Side-chain swaps in a nanobody against UPF0102 protein A2278_06070

The target is A2278_06070, a bacterial protein of the UPF0102 family. The site combines a helix near its N terminus, which carries both hydrophobic and charged side chains, with a strand near its C terminus.

Target sequence: MPDTRGVGGLGEKIASDFLKKSGYRVIEKNFRSRYGEIDIIALDGQDIVFVEVKLRNNLSFGSGREAVSPAKQLRIIKSAVDYIKKKSLEGRNVRFDVIEVCGRRDTVEHIKSAFGSSRLYTL

Starting nanobody: EVQLVESGGGLVQPGGSLRLSCAASGRTEDILFMGWYRQAPGKGRELVAGIAWDDDFTGYADSVKGRFTISRDNAKNTLYLQMNSLRPEDTAVYYCAFLLLVRPPGGNIAKLYWGQGTLVTVSS

The two are predicted to dock like this:
């Protein structure tokens, strides 16, 4: 049965579909850990990509500008470590991306390597 | 490029119904999302209802939930908005919009393309 949700669910769906059509394989959505949530987890070839979706003005026009706060970045990074351990994916390259939906100029923008540390779990 | 043509707007009394159509032609590959937006005089353009291309995932503005239904006919490349129980505050120019993936050399983006709009007036 098709599911109907508010505008926020559309934003995450759009971001997921954008990644799929860009050659990514989306492997998990809305992963929850004791530290927080990760909106989308995807594969870019061998790399594991953790994606934060920023939805601007309920898909309406508006200027968006805000980076993911340092506190939220840390929660996402900690949640990613939990995911990697849970799925036994240690040793893979990891990336933290942001997708802005309906931000500037009526676009969806994918900001690769928006934050994080390449040494998160190789230490 | 994609061309979008809306139709079905008009004058209707409160409580009435209208069905908007949006016919898409040209390049319709790589559609991610289709939606109906509206703009009342002096206001910004707002999303009313949207539907994802790959499945029936839909979303509605709170102001229209239960009254409006978005749907599509992929064989005709047509997007619809069934508007029931219309109210004076629904008066606006309604625009359809398609979000398409664009593949420039610097990496993929998605862009929103607009129709010309169709006026809906709800008044006694």
């Amino acid at each position: 049965m098709p599911d109907t949700r508010g505008v926020g669910g559309l934003g995450e769906k759009i971001a997921s579909d954008f990644l799929k059509k860009s050659g990514y394989r989306v492997i998990e959505k809305n992963f929850r850990s004791r530290y927080g949530e990760i909106d989308i987890i995807a594969l870019d070839g061998q790399d594991i990509v953790f994606v934060e979706v920023k939805l601007r003005n309920n898909l309406s026009f508006g200027s968006g500008r805000e980076a993911v706060s340092p506190a939220k970045q840390l929660r996402i990074i900690k949640s990613a470590v939990d995911y990697i351990k849970k799925k036994s994916l240690e040793g893979r390259n990891v990336r933290f991306d942001v997708i802005e939906v309906c931000g500037r100029r009526d676009t969806v923008e994918h900001i690769k390597s928006a934050f994080g540390s390449s040494r998160l779990y190789t230490l | 490029e994609v061309q979008l043509v809306e139709s079905g707007g008009g004058l209707v009394q409160p409580g009435g119904s209208l069905r908007l159509s949006c016919a898409a032609s040209g390049r319709t590959e790589d559609i991610l999302f289709m939606g109906w937006y509206r703009q009342a005089p002096g206001k910004g353009r707002e999303l009313v209802a949207g539907i994802a291309w790959d499945d029936d995932f839909t979303g509605y503005a709170d102001s229209v939930k239960g009254r409006f239904t978005i749907s599509r006919d992929n064989a005709k490349n047509t997007l619809y908005l069934q508007m029931n129980s219309l109210r004076p505050e629904d008066t606006a120019v309604y625009y359809c919009a398609f979000l398409l993936l664009v593949r420039p050399p610097g990496g993929n983006i998605a862009k929103l393309y607009w129709g010309q709009g169709t006026l809906v007036t709800v008044s006694s």

Residues are numbered sequentially along each chain, not by an antibody scheme. At the start, the binder's CDR1 and CDR2 loops cover the target helix from L10 to K21, while CDR3 reaches from that helix to the strand, forming backbone hydrogen bonds with target D106 and V108.

All structures here are computed, so every effect on binding is a prediction rather than a measurement. Each variant swaps binder residues in the template, meaning the best design so far, and is compared with it.

1. A52F, in CDR2, raises predicted affinity. Alanine meets only target K13, whereas phenylalanine also reaches L10 and I14, so the ring probably helps by covering the helix's hydrophobic face. Elsewhere, binder D54 trades an unfavorable approach to target D17 for a salt bridge with K21, binder L99 meets target I14, and the framework loses its contacts with target L59. This variant becomes the template.

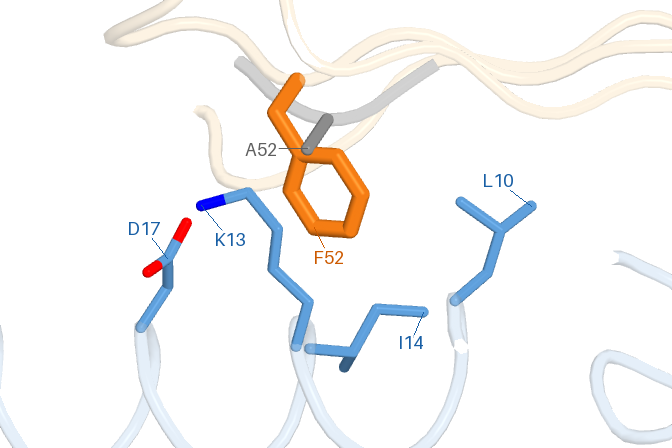
A52F beside target L10, K13, I14 and D17, with the old side chain in gray, the new one in orange and target residues in blue. Throughout, dashed lines are the polar contacts of just the one model drawn; the text counts only contacts that most of the models share.

2. With F57S in CDR2 and L101V in CDR3, predicted affinity is about the same. Serine gives up the ring's contact with target K13 but hydrogen-bonds to R5, and valine reaches target F18 and K21 as leucine does. The swaps may each be harmless or may offset one another, and neither is kept.

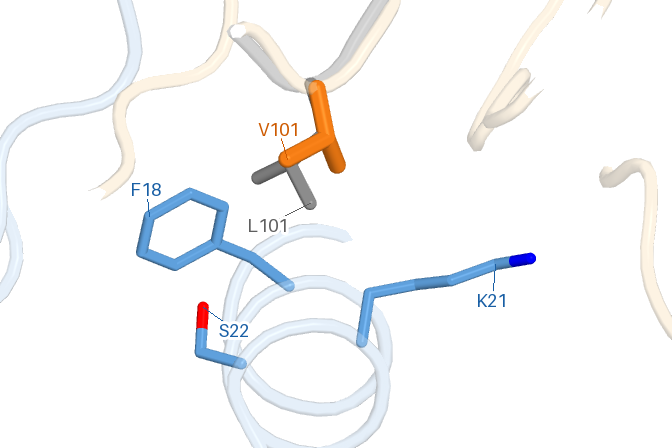
L101V with target F18, K21 and S22.

3. L32K, in CDR1, makes predicted affinity fall sharply. Leucine rests against target D17, F18 and K21, but with lysine no reliable bound arrangement emerges, so there are no new contacts to read. A plausible cause is the cost of burying a positive charge beside an aromatic ring and another lysine. The template keeps leucine.

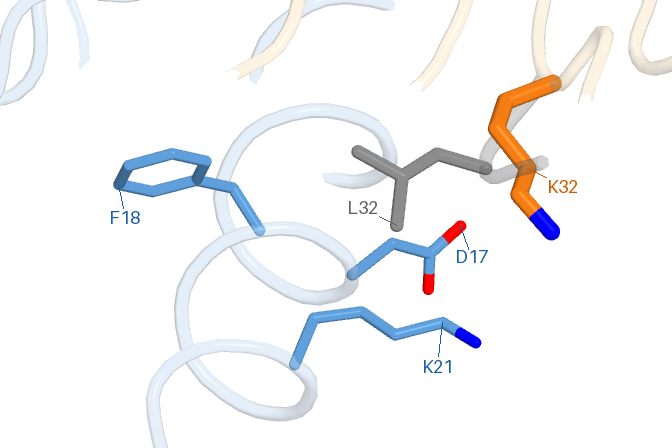
L32K with target D17, F18 and K21.

4. L32I changes the same position, and predicted affinity rises. Isoleucine has the same target neighbors, D17, F18 and K21, so the contacts alone do not explain the gain. It stays hydrophobic but branches closer to the backbone, which may fit this surface better. The swap joins A52F in the template.

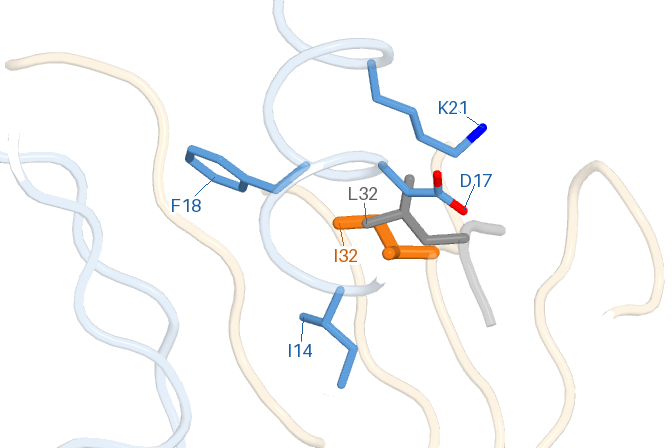
L32I with target I14, D17, F18 and K21.

5. T58M, in CDR2, leaves predicted affinity essentially unchanged. Threonine has no lasting contact with the target, and the longer methionine only grazes target T4 and R5, apparently too lightly to matter. The template stands.

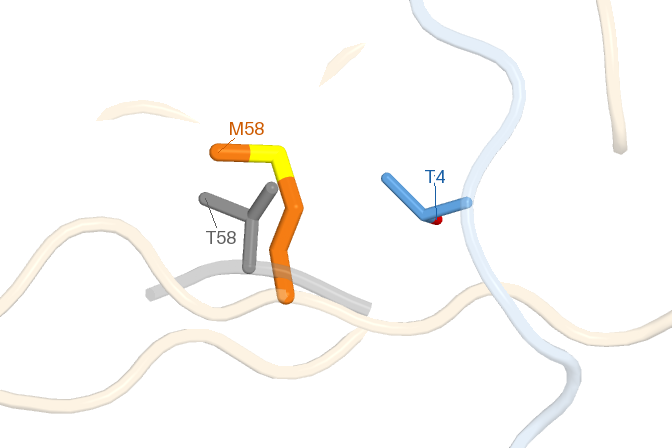
T58M with target T4.

6. Predicted affinity falls with F52H. Histidine stays against target K13 and adds a hydrogen bond to D17, but gives up L10 and I14. Binder F57 also loses touch with target L10. Taken with the alanine result, this suggests that hydrophobic coverage is worth more here than a polar bond. F52 stays.

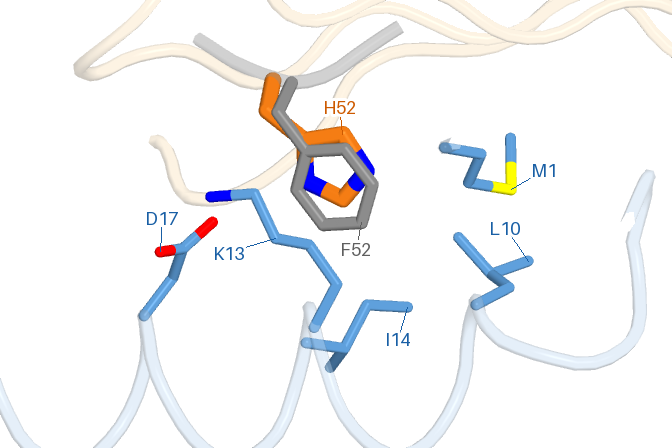
F52H with target M1, L10, K13, I14 and D17.

7. L101F, in CDR3, has little effect on predicted affinity. The ring keeps leucine's contacts with target F18 and K21 and extends to S22, while binder N108 loses its hold on target F18 and S22. The extra bulk seems to redistribute contact without improving it, and the swap is not kept.

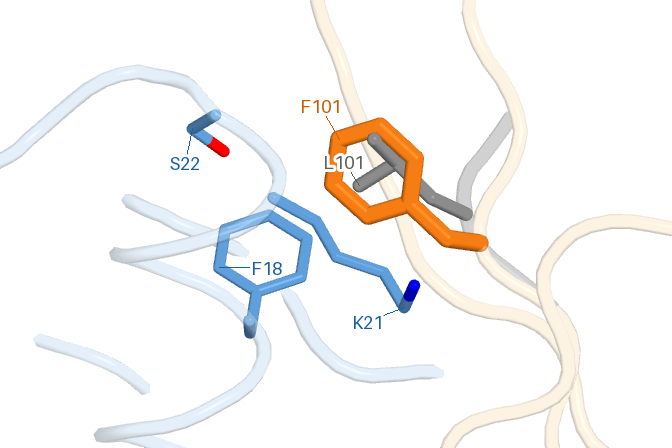
L101F with target F18, K21 and S22.

8. Combining I31V in CDR1 with W53D in CDR2 leaves predicted affinity level. Binder position 31 hydrogen-bonds to target K21 through its backbone, which valine does too. Aspartate forms a salt bridge with that lysine, which tryptophan only brushes. However, binder D54 loses its own bridge to it and sits near the like-charged target D17, so the changes may cancel. The template is unchanged.

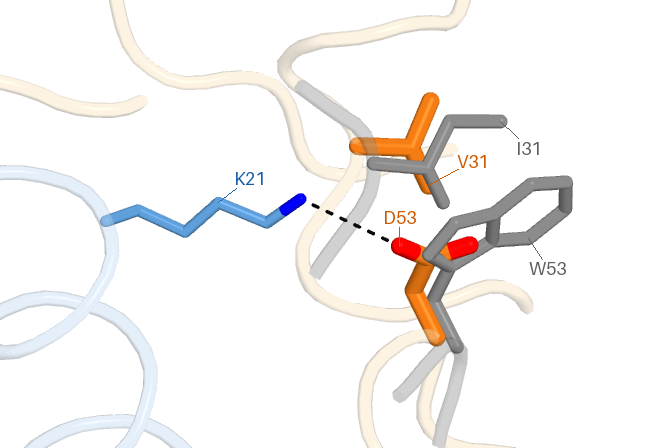
I31V and W53D with target K21.

9. With I109W and A110Q together in CDR3, predicted affinity falls steeply. Tryptophan loses isoleucine's faint contact with target F18 and V108. Glutamine still meets both, but alanine's backbone hydrogen bond to target V108 is gone. The whole binder shifts, and its I32 separates from target F18 and K21. Added bulk probably disrupts the strand pairing, though neither swap can be blamed alone. Both are dropped.

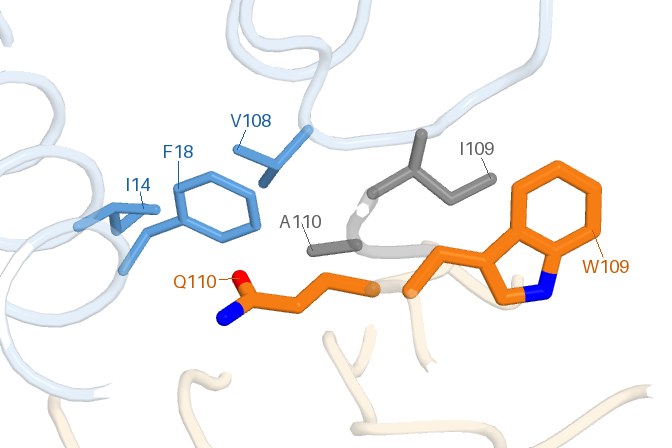
I109W and A110Q with target I14, F18 and V108.

10. I109P lowers predicted affinity. Like isoleucine, proline only skims target F18 and V108, but binder N108 loses its contacts with target F18 and S22, and binder L99 leaves target I14. Similar losses are tolerated in variants 7 and 8, so the cost may instead come from proline's constraint on the loop backbone. The template keeps isoleucine.

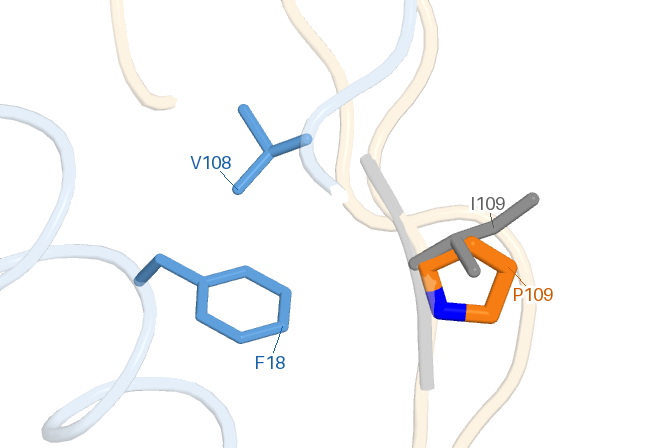
I109P with target F18 and V108.

11. Predicted affinity holds steady with N108G, in CDR3. Asparagine lies against target F18 and hydrogen-bonds to S22, whereas glycine pairs its backbone with that of target H110. The new bond may make up for the missing side chain. The swap is not carried forward.

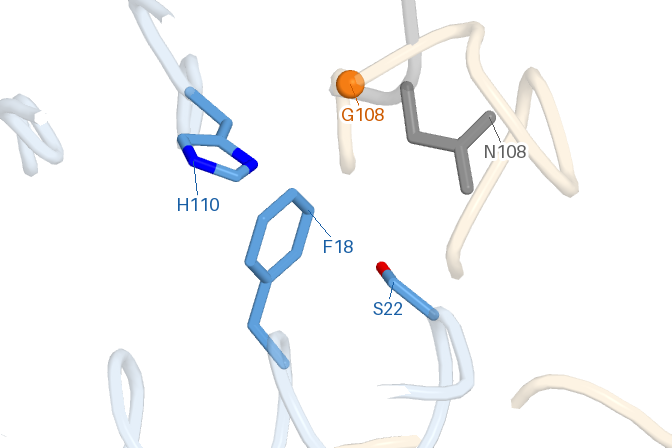
N108G with target F18, S22 and H110.

12. W53D is now paired with I109Y, and predicted affinity rises. Aspartate again turns a glancing contact with target K21 into a salt bridge, replacing the one from binder D54. Tyrosine touches target F18 and V108 as lightly as isoleucine does, and binder I32 and F33 lose contact with target K21 and I14, respectively. Comparison with variant 8 hints that tyrosine contributes, but it is not tested alone and the contacts do not explain the gain. Both swaps enter the template.

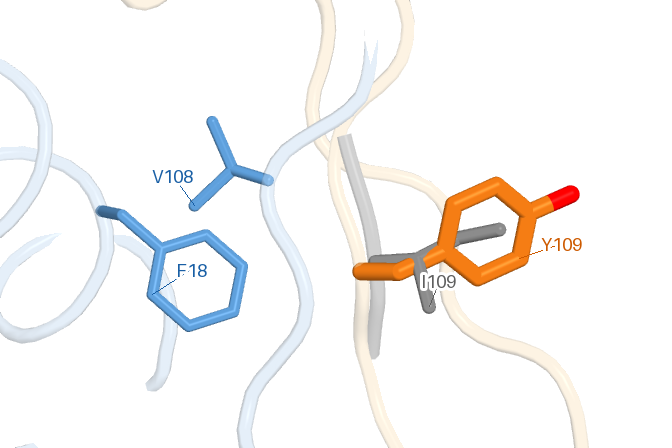
I109Y with target F18 and V108.

13. D53Q makes no appreciable difference to predicted affinity. The salt bridge to target K21 disappears, and glutamine finds no lasting partner. Meanwhile, binder D54 no longer crowds target D17, and binder F57 reaches target L10. The bridge is probably either worth little or balanced by these changes. D53 remains.

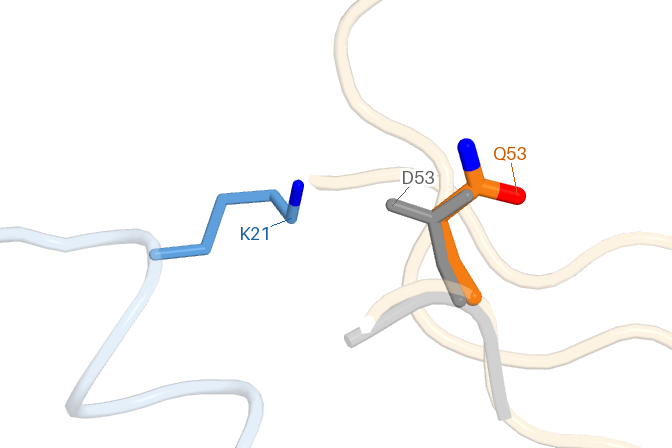
D53Q with target K21.

14. With G59S, in CDR2, predicted affinity stays about where it is. Glycine grazes target V7 and serine grazes target L10, suggesting a peripheral position. Binder L47 and L99 lose contact with target V7 and I14, respectively, at no evident net cost. The template keeps glycine.

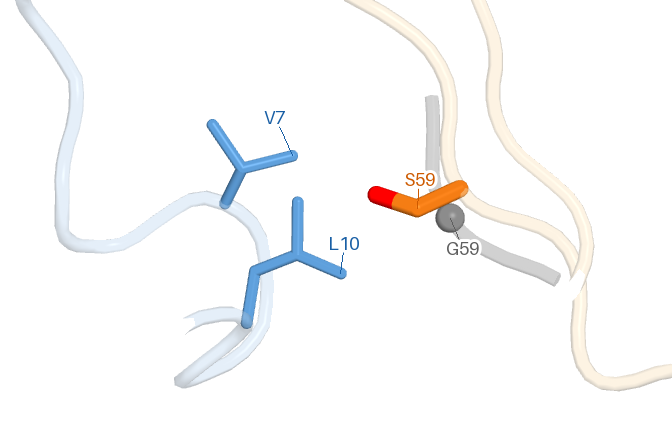
G59S with target V7 and L10.

15. D54W, in CDR2, leaves predicted affinity much the same. Aspartate forms a salt bridge with target K20 but lies near the negative D17. Tryptophan removes both the attraction and the repulsion and rests along target K20 and K21, apparently an even trade. It is not adopted.

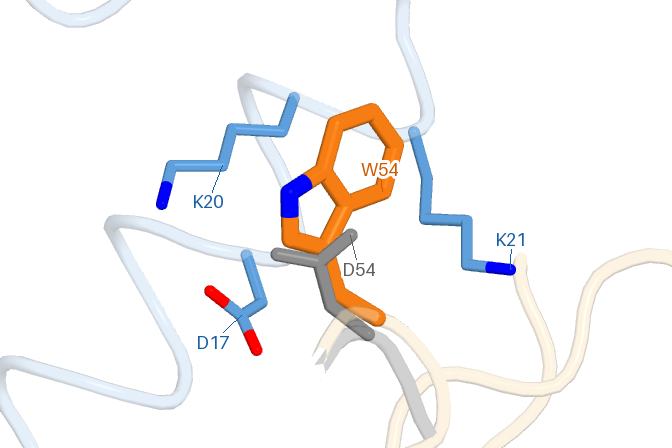
D54W with target D17, K20 and K21.

The best design overall is variant 12, which carries L32I, A52F, W53D and I109Y. Its predicted affinity is far above that of the starting nanobody, and its interface is modeled with confidence.

Final nanobody: EVQLVESGGGLVQPGGSLRLSCAASGRTEDIIFMGWYRQAPGKGRELVAGIFDDDDFTGYADSVKGRFTISRDNAKNTLYLQMNSLRPEDTAVYYCAFLLLVRPPGGNYAKLYWGQGTLVTVSS

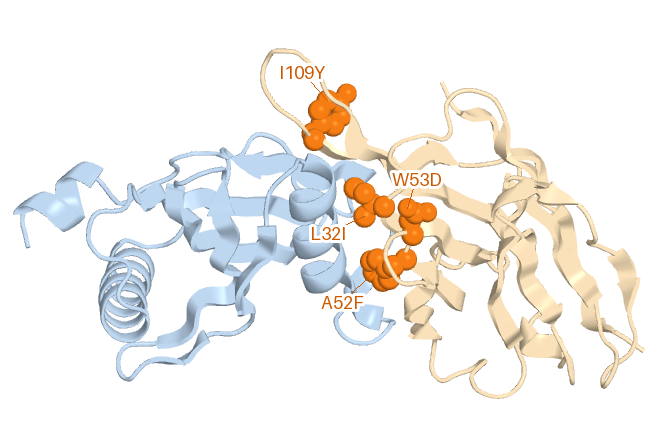
The whole final complex, with the target in pale blue, the binder in pale orange and side chains that differ from the start as orange spheres.

The predictions favor a binder that covers the target helix with well-fitted hydrophobic side chains. At binder position 52, phenylalanine spans target L10, K13 and I14 and outperforms both alanine and histidine. At binder position 32, beside target D17 and F18, isoleucine is preferred to leucine, and lysine is strongly disfavored.

Along the strand, the predictions favor keeping the backbones of binder A110 and L112 paired with target V108 and D106. Tyrosine at binder position 109 does well alongside D53, but proline there is best avoided, as is the bulky combination of W109 and Q110.

Binder positions 53, 54, 57, 58, 59, 101 and 108 appear more forgiving. In these models, a new salt bridge or hydrogen bond often just replaces another interaction, and is not worth the loss of hydrophobic coverage at binder position 52.